# Reading a nanobody interface, swap by swap

The target was a DUF413 domain-containing protein from Alteromonadales, possibly a single domain of it, and the binder was a nanobody of 122 residues.

Target sequence: MPLVHGFIFENKFYDDTHFPHGFGKTGDFTIAEAEILTDIGRRLHMLEQEVCTPTNEVEKQFSQMCKEQSEGQTRIELLWQKYRRLTVYKPFHNLNGGRAA

Starting design: QVQLVESGGGSVQPGESLRLSCQASGRSIRDADMAWYRQAPGKQRELVARILISGNELYGDSAWGRFTISRDNTRNTVYLQMTSLNVEDTAVYYCNGRFYLRSDPLKYDRYWGRGTQVTVSS

Predicted starting complex, target first:
Amino acid sequence: MPLVHGFIFENKFYDDTHFPHGFGKTGDFTIAEAEILTDIGRRLHMLEQEVCTPTNEVEKQFSQMCKEQSEGQTRIELLWQKYRRLTVYKPFHNLNGGRAA
Amino acid sequence: QVQLVESGGGSVQPGESLRLSCQASGRSIRDADMAWYRQAPGKQRELVARILISGNELYGDSAWGRFTISRDNTRNTVYLQMTSLNVEDTAVYYCNGRFYLRSDPLKYDRYWGRGTQVTVSS
Repeated sequence: MPLVHGFIFENKFYDDTHFPHGFGKTGDFTIAEAEILTDIGRRLHMLEQEVCTPTNEVEKQFSQMCKEQSEGQTRIELLWQKYRRLTVYKPFHNLNGGRAA
Repeated sequence: QVQLVESGGGSVQPGESLRLSCQASGRSIRDADMAWYRQAPGKQRELVARILISGNELYGDSAWGRFTISRDNTRNTVYLQMTSLNVEDTAVYYCNGRFYLRSDPLKYDRYWGRGTQVTVSS
């Protein structure tokens, strides 16, 4: 299978909910970052959710970051954490202003 | 101090169905990604299914097409409906919860149930 930045590429990644016009159209990501997310974001999501098993040392390091909940060390890892912070659903039961749905 | 308690395991024959339940206490599962994992003897624990806060469902390869995860937030309960069971599904099934922290939305406290045995044999 082809590797992009050390991650398996099978299908492009899109997030029509948060980025309906693509990752590069909102000012949140550089052109390079948007291309990386599009190419490998699906694989990063699958590794984070443990739907698949890492196949090489780059993927193993990413997966370990997710399991340890540690700060990312590579450009890719930091980019994924940036994306997740922009899209994660916050709990409603904390004192920082969550709302019931 | 979240507690997760599984029930619904047991012995069945190949081709039969089971429904597992996981009752959470201490916090609402509205604030959590909930999951079922399983561990067969001599094997590593593996993801069976996950249901995200958004309602999105993810399935491991062994479960895809046969198992369905669901949640009932008002009863604070997560379910795993298992159909077309075979001998290879024999395992201890564990409920898992990722209860996110308010201080960092990428961080969570992880909780595990004690597990419920599912045995499929003829």

Nothing here was measured experimentally: all structures and binding effects were computed. Residues are numbered sequentially along each chain, not by an antibody scheme.

The starting design touched two regions of the target. In one, framework Tyr37 hydrogen-bonded to the target's Glu50, framework Leu47 lay against its Val51, and CDR2 met its Gln49 through Arg50 and Leu58. In the other, Asp104, Pro105 and Leu106 of CDR3 rested on the target's helical stretch from Gln81 to Val88, while Lys107 and Tyr108 held its loop residue Gln69.

Each candidate carried two swaps in the binder and was compared with the best design so far, called the working design.

## 1. L52F and L106F

With L52F and L106F, predicted affinity decreased sharply. Leu52 in CDR2 had only grazed the target's Gln49, whereas Leu106 had packed against its Gln81, Arg84 and Arg85. The candidate had no reliable pose. Rigid aromatic rings may have fitted poorly where leucines had sat.

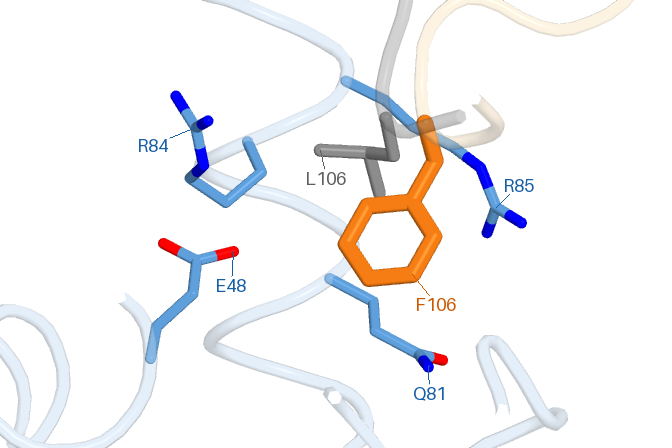
L106F near the target's Gln81, Arg84 and Arg85, with the old side chain gray, the new one orange and target residues blue. The close-ups each come from a single predicted structure, whose polar contacts are dashed; the text goes by what most predictions agree on, which may be fewer bonds.

## 2. L106E and Y108N

L106E with Y108N left modelled affinity far below the working design's, and no dependable pose emerged. Glutamate might seem suited to the target's Arg84 and Arg85, but arginine also offers a greasy stalk, which leucine can cover. Asparagine also lacked the ring that Tyr108 had laid against the target's Gln69.

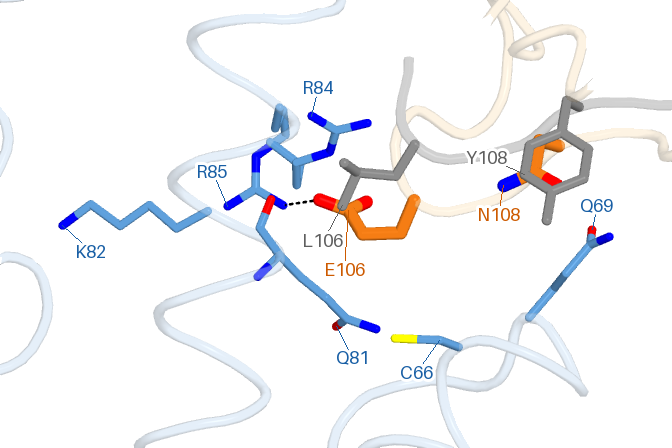
L106E and Y108N near the target's Gln69, Gln81, Arg84 and Arg85.

## 3. I53W and L106Q

For I53W and L106Q, the computed verdict was roughly neutral. Ile53 in CDR2 had made no steady contact, but tryptophan reached the target's Tyr89. Gln106 still packed on the target's Arg85 and hydrogen-bonded to the backbone of its Gln81, while the binder's Asp104 lost its salt bridge to Arg85. Gains and losses perhaps cancelled, and neither swap was kept.

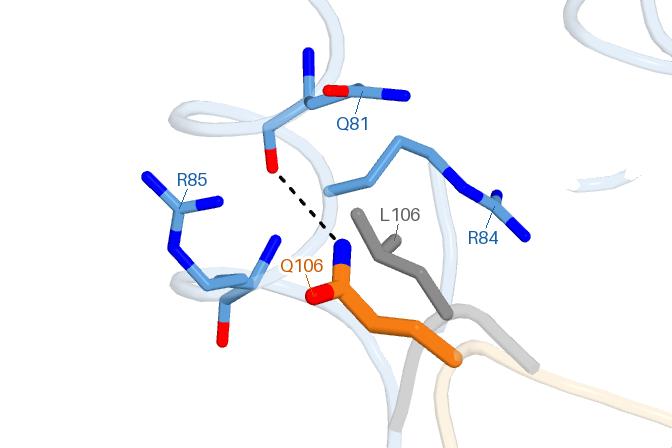
L106Q beside the target's Gln81, Arg84 and Arg85.

## 4. L58A and L106I

L58A and L106I yielded a much looser predicted binder, with no trustworthy pose. Alanine removed most of the side chain that had covered the target's Gln49 and Val51. Isoleucine kept position 106 hydrophobic but branches closer to the backbone, so it may have fitted the helix differently.

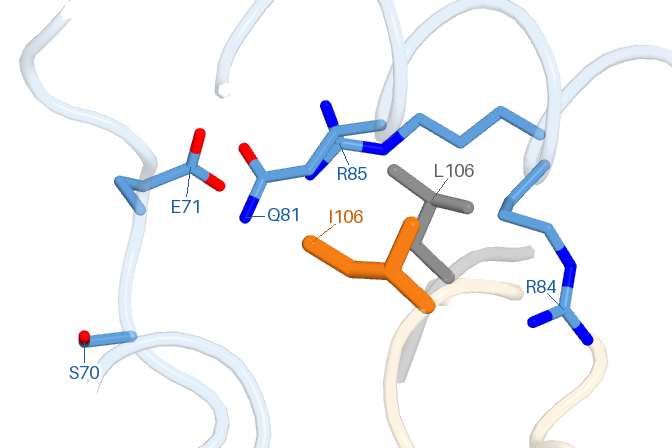
L106I near the target's Gln81, Arg84 and Arg85.

## 5. L58Q and R110K

The L58Q, R110K candidate's expected affinity dropped steeply, and it could not be placed with confidence. Arg110 in CDR3 had made no steady contact. Leu58 had, and a polar amide was plausibly a poor substitute beside the target's nonpolar Val51.

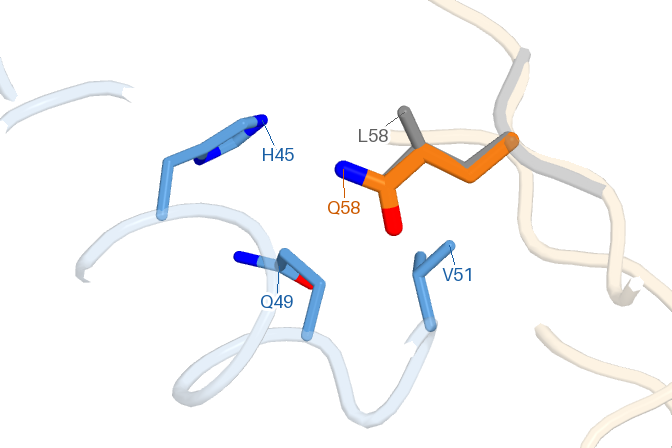
L58Q near the target's His45, Gln49 and Val51, with the variant laid onto the earlier design's pose.

## 6. P105W and Y108Q

After P105W and Y108Q, predicted affinity was greatly diminished and the pose uncertain. Pro105 had packed on the target's Val88, and Tyr108 on its Gln69. Exchanging a compact, backbone-stiffening proline for tryptophan could have reshaped CDR3, as could losing the tyrosine ring.

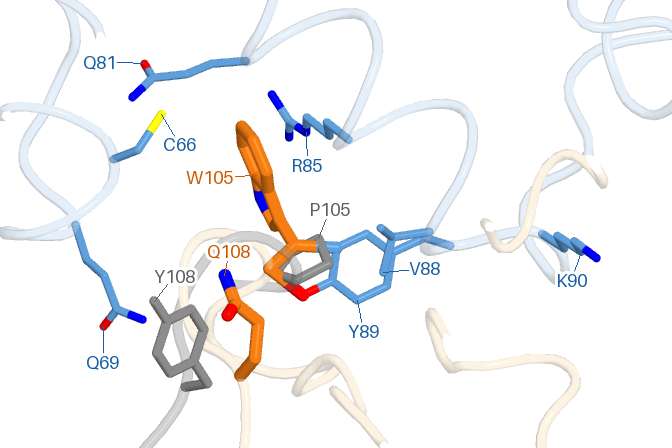
P105W and Y108Q near the target's Gln69, Arg85, Val88 and Tyr89.

## 7. R98L and S103I

R98L with S103I was computed as a heavy loss, without a credible pose. Both sat in CDR3, where Arg98 had only brushed the target's Glu48, Gln49 and Glu50, and Ser103 had no steady partner. Such faint contacts explained little, although a positive charge may have been useful near two glutamates.

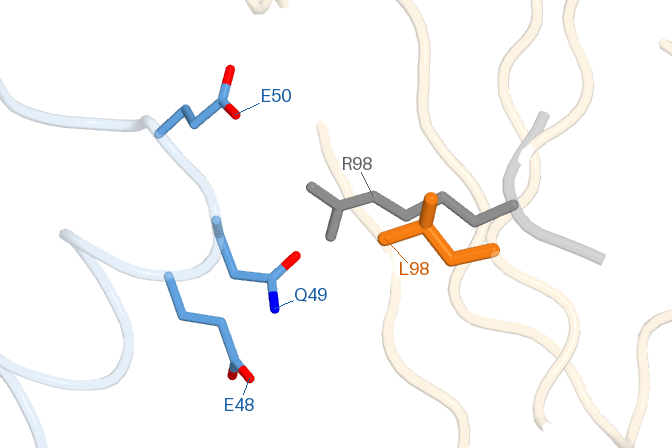
R98L near the target's Glu48, Gln49 and Glu50.

## 8. I53V and L58A

I53V and L58A gave a far weaker modelled binder, with no settled pose. Ile53 had no steady contact to lose, while Leu58 had lain on the target's Gln49 and Val51. Every replacement of Leu58 had accompanied a large decline, suggesting that its hydrophobic bulk mattered, though it was never changed alone.

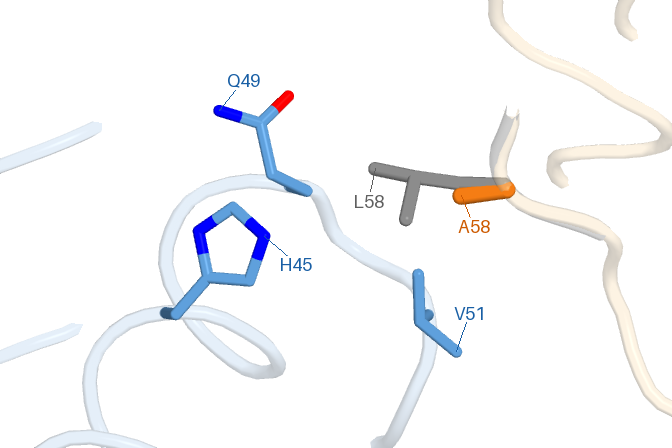
L58A near the target's His45, Gln49 and Val51, with the variant laid onto the earlier design's pose.

## 9. D31M and Y59K

With D31M and Y59K, predicted affinity was about maintained. In CDR1, Asp31 had skimmed the target's His93, whereas methionine packed on its Tyr89. Position 59 in CDR2 only grazed the target's Val51 with either side chain, and the binder's Arg50 gained packing on the target's Gln49. The added contacts brought no clear benefit, so the working design stayed.

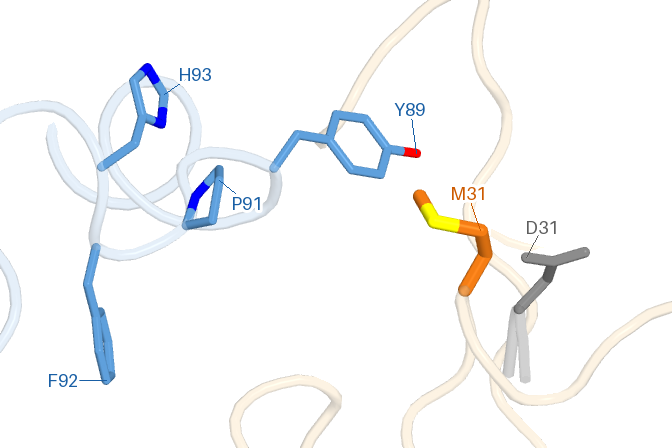
D31M near the target's Tyr89, Phe92 and His93.

## 10. Y59L and R98S

Y59L with R98S put expected affinity far below the working design's, leaving no reliable pose. Both original residues had touched the target only lightly. Since lysine had been tolerated at 59, suspicion fell on again removing Arg98 from beside the target's Glu48 and Glu50, but this remained an inference.

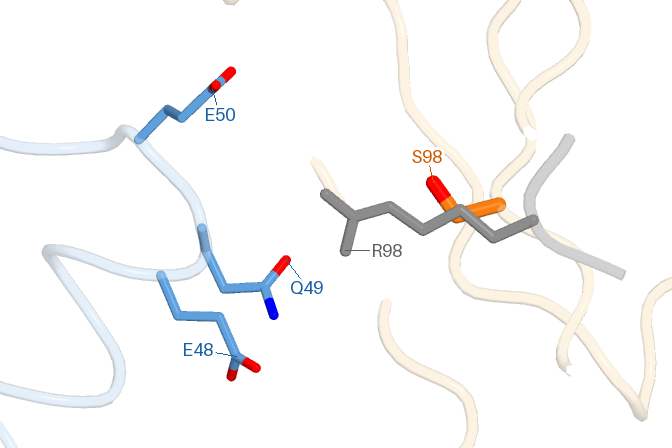
R98S near the target's Glu48, Gln49 and Glu50.

## 11. R30S and R50V

For R30S and R50V, the computed verdict was a large gain. Position 30 in CDR1 made no steady contact before or after. Arg50 had hydrogen-bonded to the target's Gln49; valine packed against it instead, and the pose shifted.

The binder's Asp33 gained a hydrogen bond to the target's Gln49, despite coming near the like-charged Glu48, and Leu52 settled on the target's His45. Tyr37 lost its bond to the target's Glu50, Asp104 its salt bridge to Arg85, and Leu106 its packing on Arg84. A smaller side chain at 50 may have let CDR2 seat better, although the swaps were not tested separately. This candidate became the working design.

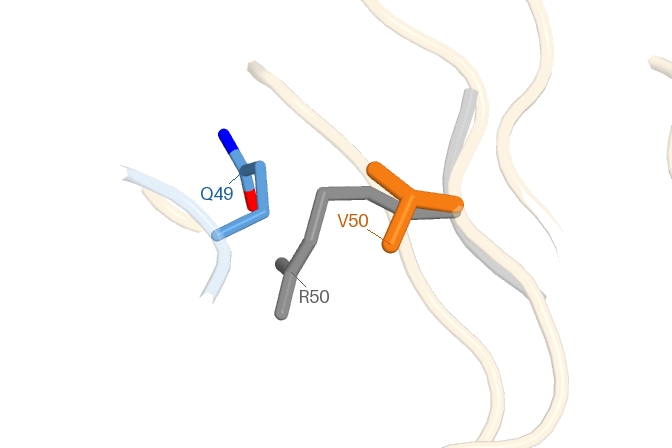
R50V beside the target's Gln49, with the old binder laid onto the new pose.

## 12. D33K and Y100G

D33K and Y100G produced a much looser predicted binder, with no dependable pose. In the working design, Asp33 of CDR1 formed a salt bridge with the target's Arg84, and Tyr100 of CDR3 hydrogen-bonded to that arginine and packed on the target's Val88. Lysine might have suited the target's nearby Glu48, but together the swaps removed two partners of Arg84 and put a positive charge beside it.

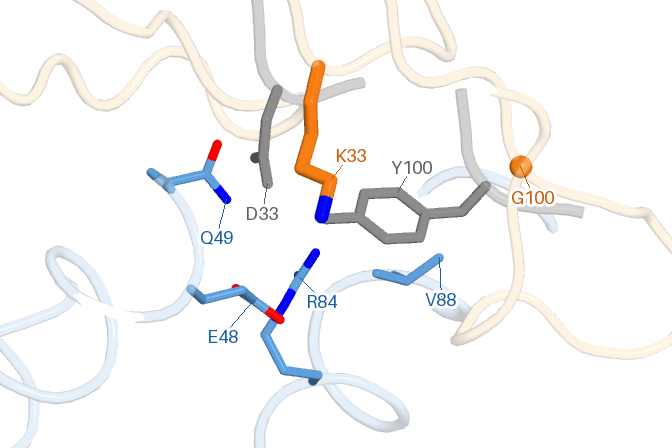
D33K and Y100G near the target's Glu48, Gln49, Arg84 and Val88.

## 13. E57Y and Y100F

The E57Y, Y100F candidate's modelled affinity fell sharply. Glu57 in CDR2 had made a backbone hydrogen bond to the target's Arg42, which tyrosine hardly touched. Phe100 packed on the target's Arg84 and Val88 but had no hydroxyl for bonding, and the binder's Arg98 lost its packing on the target's Gln49. Either missing hydrogen bond could have contributed.

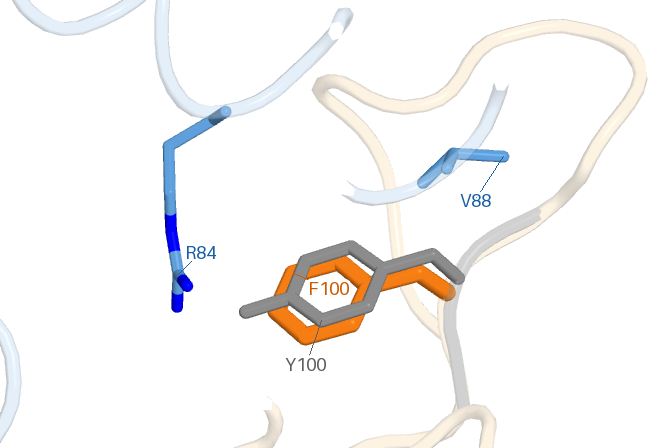
Y100F beside the target's Arg84 and Val88.

## 14. S103G and L106F

After S103G and L106F, predicted affinity was plainly diminished. Gly103 merely brushed the target's Tyr89, where serine had made no steady contact. Phe106 kept leucine's packing on the target's Gln81 but lost that on Arg85. A flexible side chain may suit this surface better than a ring, though glycine could also have loosened the loop.

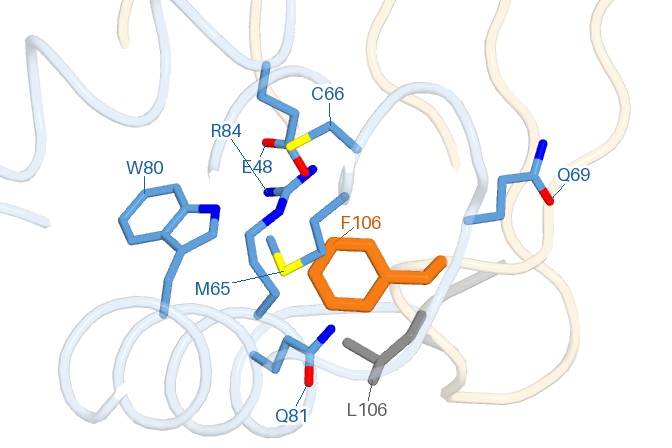
L106F near the target's Gln69, Trp80, Gln81 and Arg84.

## 15. S54N and R102L

S54N with R102L was computed as a clear gain. In CDR2, Asn54 kept serine's packing on the target's Asp15 and its backbone bond to Thr17, and added hydrogen bonds to the target's His45 and Tyr83. The longer amide, both donor and acceptor, seemed well matched to this polar site. Leu102 in CDR3 only grazed the target's Tyr89, where arginine had no steady contact, but its share could not be separated. Both swaps entered the working design.

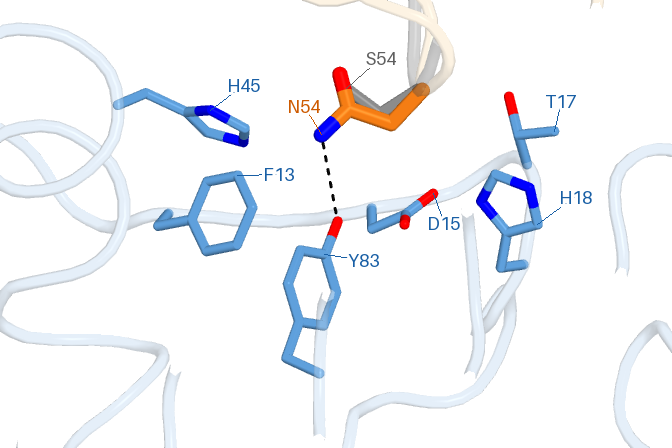
S54N among the target's Asp15, Thr17, His45 and Tyr83.

## 16. N54Y and Y100L

N54Y and Y100L yielded a far weaker predicted binder that could not be placed confidently. Tyrosine was probably too bulky to reproduce Asn54's bonds to the target's His45 and Tyr83, and leucine could not replace Tyr100's bond to the target's Arg84.

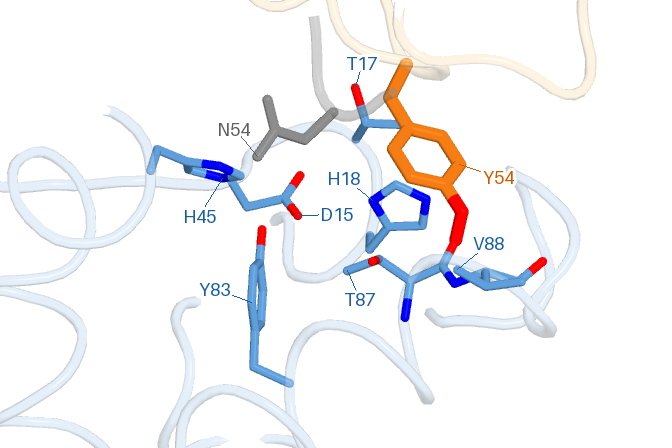
N54Y near the target's Asp15, Thr17, His45 and Tyr83.

## 17. L52T and Y100G

With L52T and Y100G, expected affinity decreased greatly. Thr52 kept leucine's contact with the target's His45 but not with Gln49, on which the binder's Asp33 now packed. Gly100 lost the bond to the target's Arg84 and scarcely reached Val88. The effects seemed to spread along CDR2: Asn54 lost its bonds to the target's Thr17 and His45, and Asn56 its bond to the backbone of the target's Tyr14.

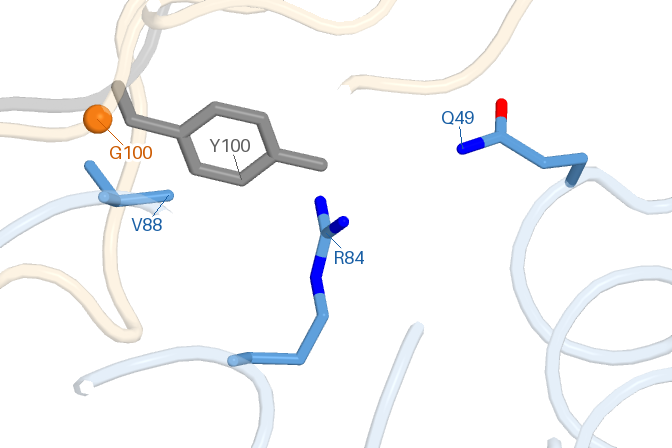
Y100G near the target's Gln49, Arg84 and Val88.

## 18. D33Q and Y100M

D33Q with Y100M left modelled affinity far under the working design's. Gln33 still bonded to the target's Gln49 and avoided the repulsion from Glu48, and Met100 still packed on the target's Val88, but neither bonded to Arg84. The binder's Asn54, Glu57 and Arg98 also lost contacts. Asp104 regained its salt bridge to the target's Arg85 and Leu106 its packing on Arg84, apparently without compensating.

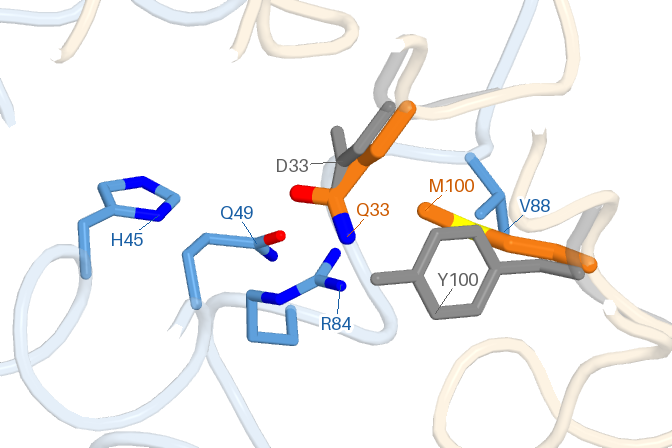
D33Q and Y100M near the target's His45, Gln49, Arg84 and Val88.

## 19. L52Q and N56S

For L52Q and N56S, the computed verdict was a large loss, with no trustworthy pose. Leu52 had packed on the target's His45 and Gln49, and Asn56 had bonded to the backbone of its Tyr14. Glutamine may have been too polar for the first job, or serine too short for the second.

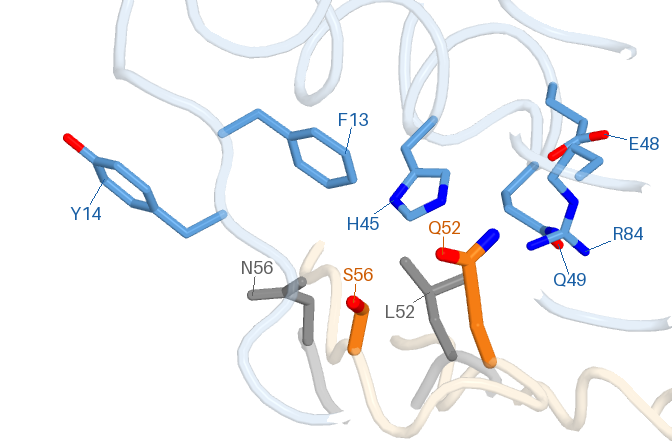
L52Q and N56S near the target's Tyr14, His45 and Gln49.

## What this target wants from a binder

The best design was candidate 15, carrying R30S, R50V, S54N and R102L. It was predicted to bind far better than the start, with a confidently modelled interface.

Final design: QVQLVESGGGSVQPGESLRLSCQASGRSISDADMAWYRQAPGKQRELVAVILINGNELYGDSAWGRFTISRDNTRNTVYLQMTSLNVEDTAVYYCNGRFYLLSDPLKYDRYWGRGTQVTVSS

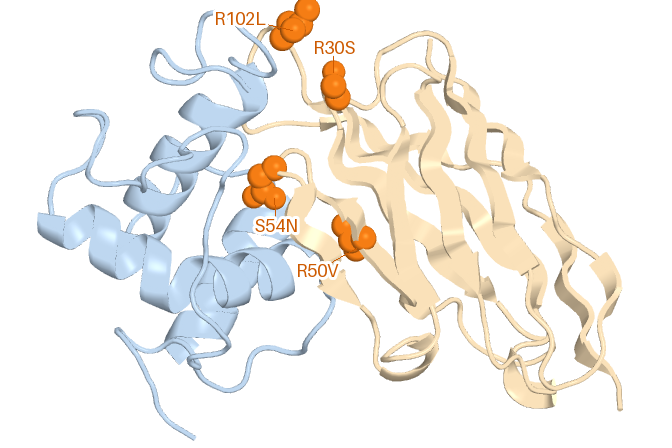
The whole final complex, with the target pale blue, the binder pale orange and side chains that differ from the start as orange spheres.

Because swaps came in pairs, preferences at single positions remained inferences. The predictions favored aliphatic side chains over the target's His45, Gln49 and Val51: a compact valine at binder position 50 and leucines at 47, 52 and 58. Beside these, they favored small polar residues, with Asn54 bonding to the target's Thr17, His45 and Tyr83, and Asn56 to its Tyr14 backbone.

They also favored giving the target's Arg84 two partners, the charged Asp33 and the hydroxyl-bearing Tyr100, and keeping Arg98, which bonded to the backbone of the target's Glu48. The rest of the CDR3 contact came from Pro105 and Leu106 on the target's helix and from Lys107 and Tyr108 at its Gln69. Glutamine at 106 was tolerated once, alongside I53W.

The predictions disfavored candidates that shrank Leu52 or Leu58 or made them polar, placed aromatic bulk at 52, 54, 105 or 106, or replaced Asp33, Arg98, Tyr100 or Tyr108. New packing on the target's Tyr89 from positions 31 or 53 brought no clear predicted gain.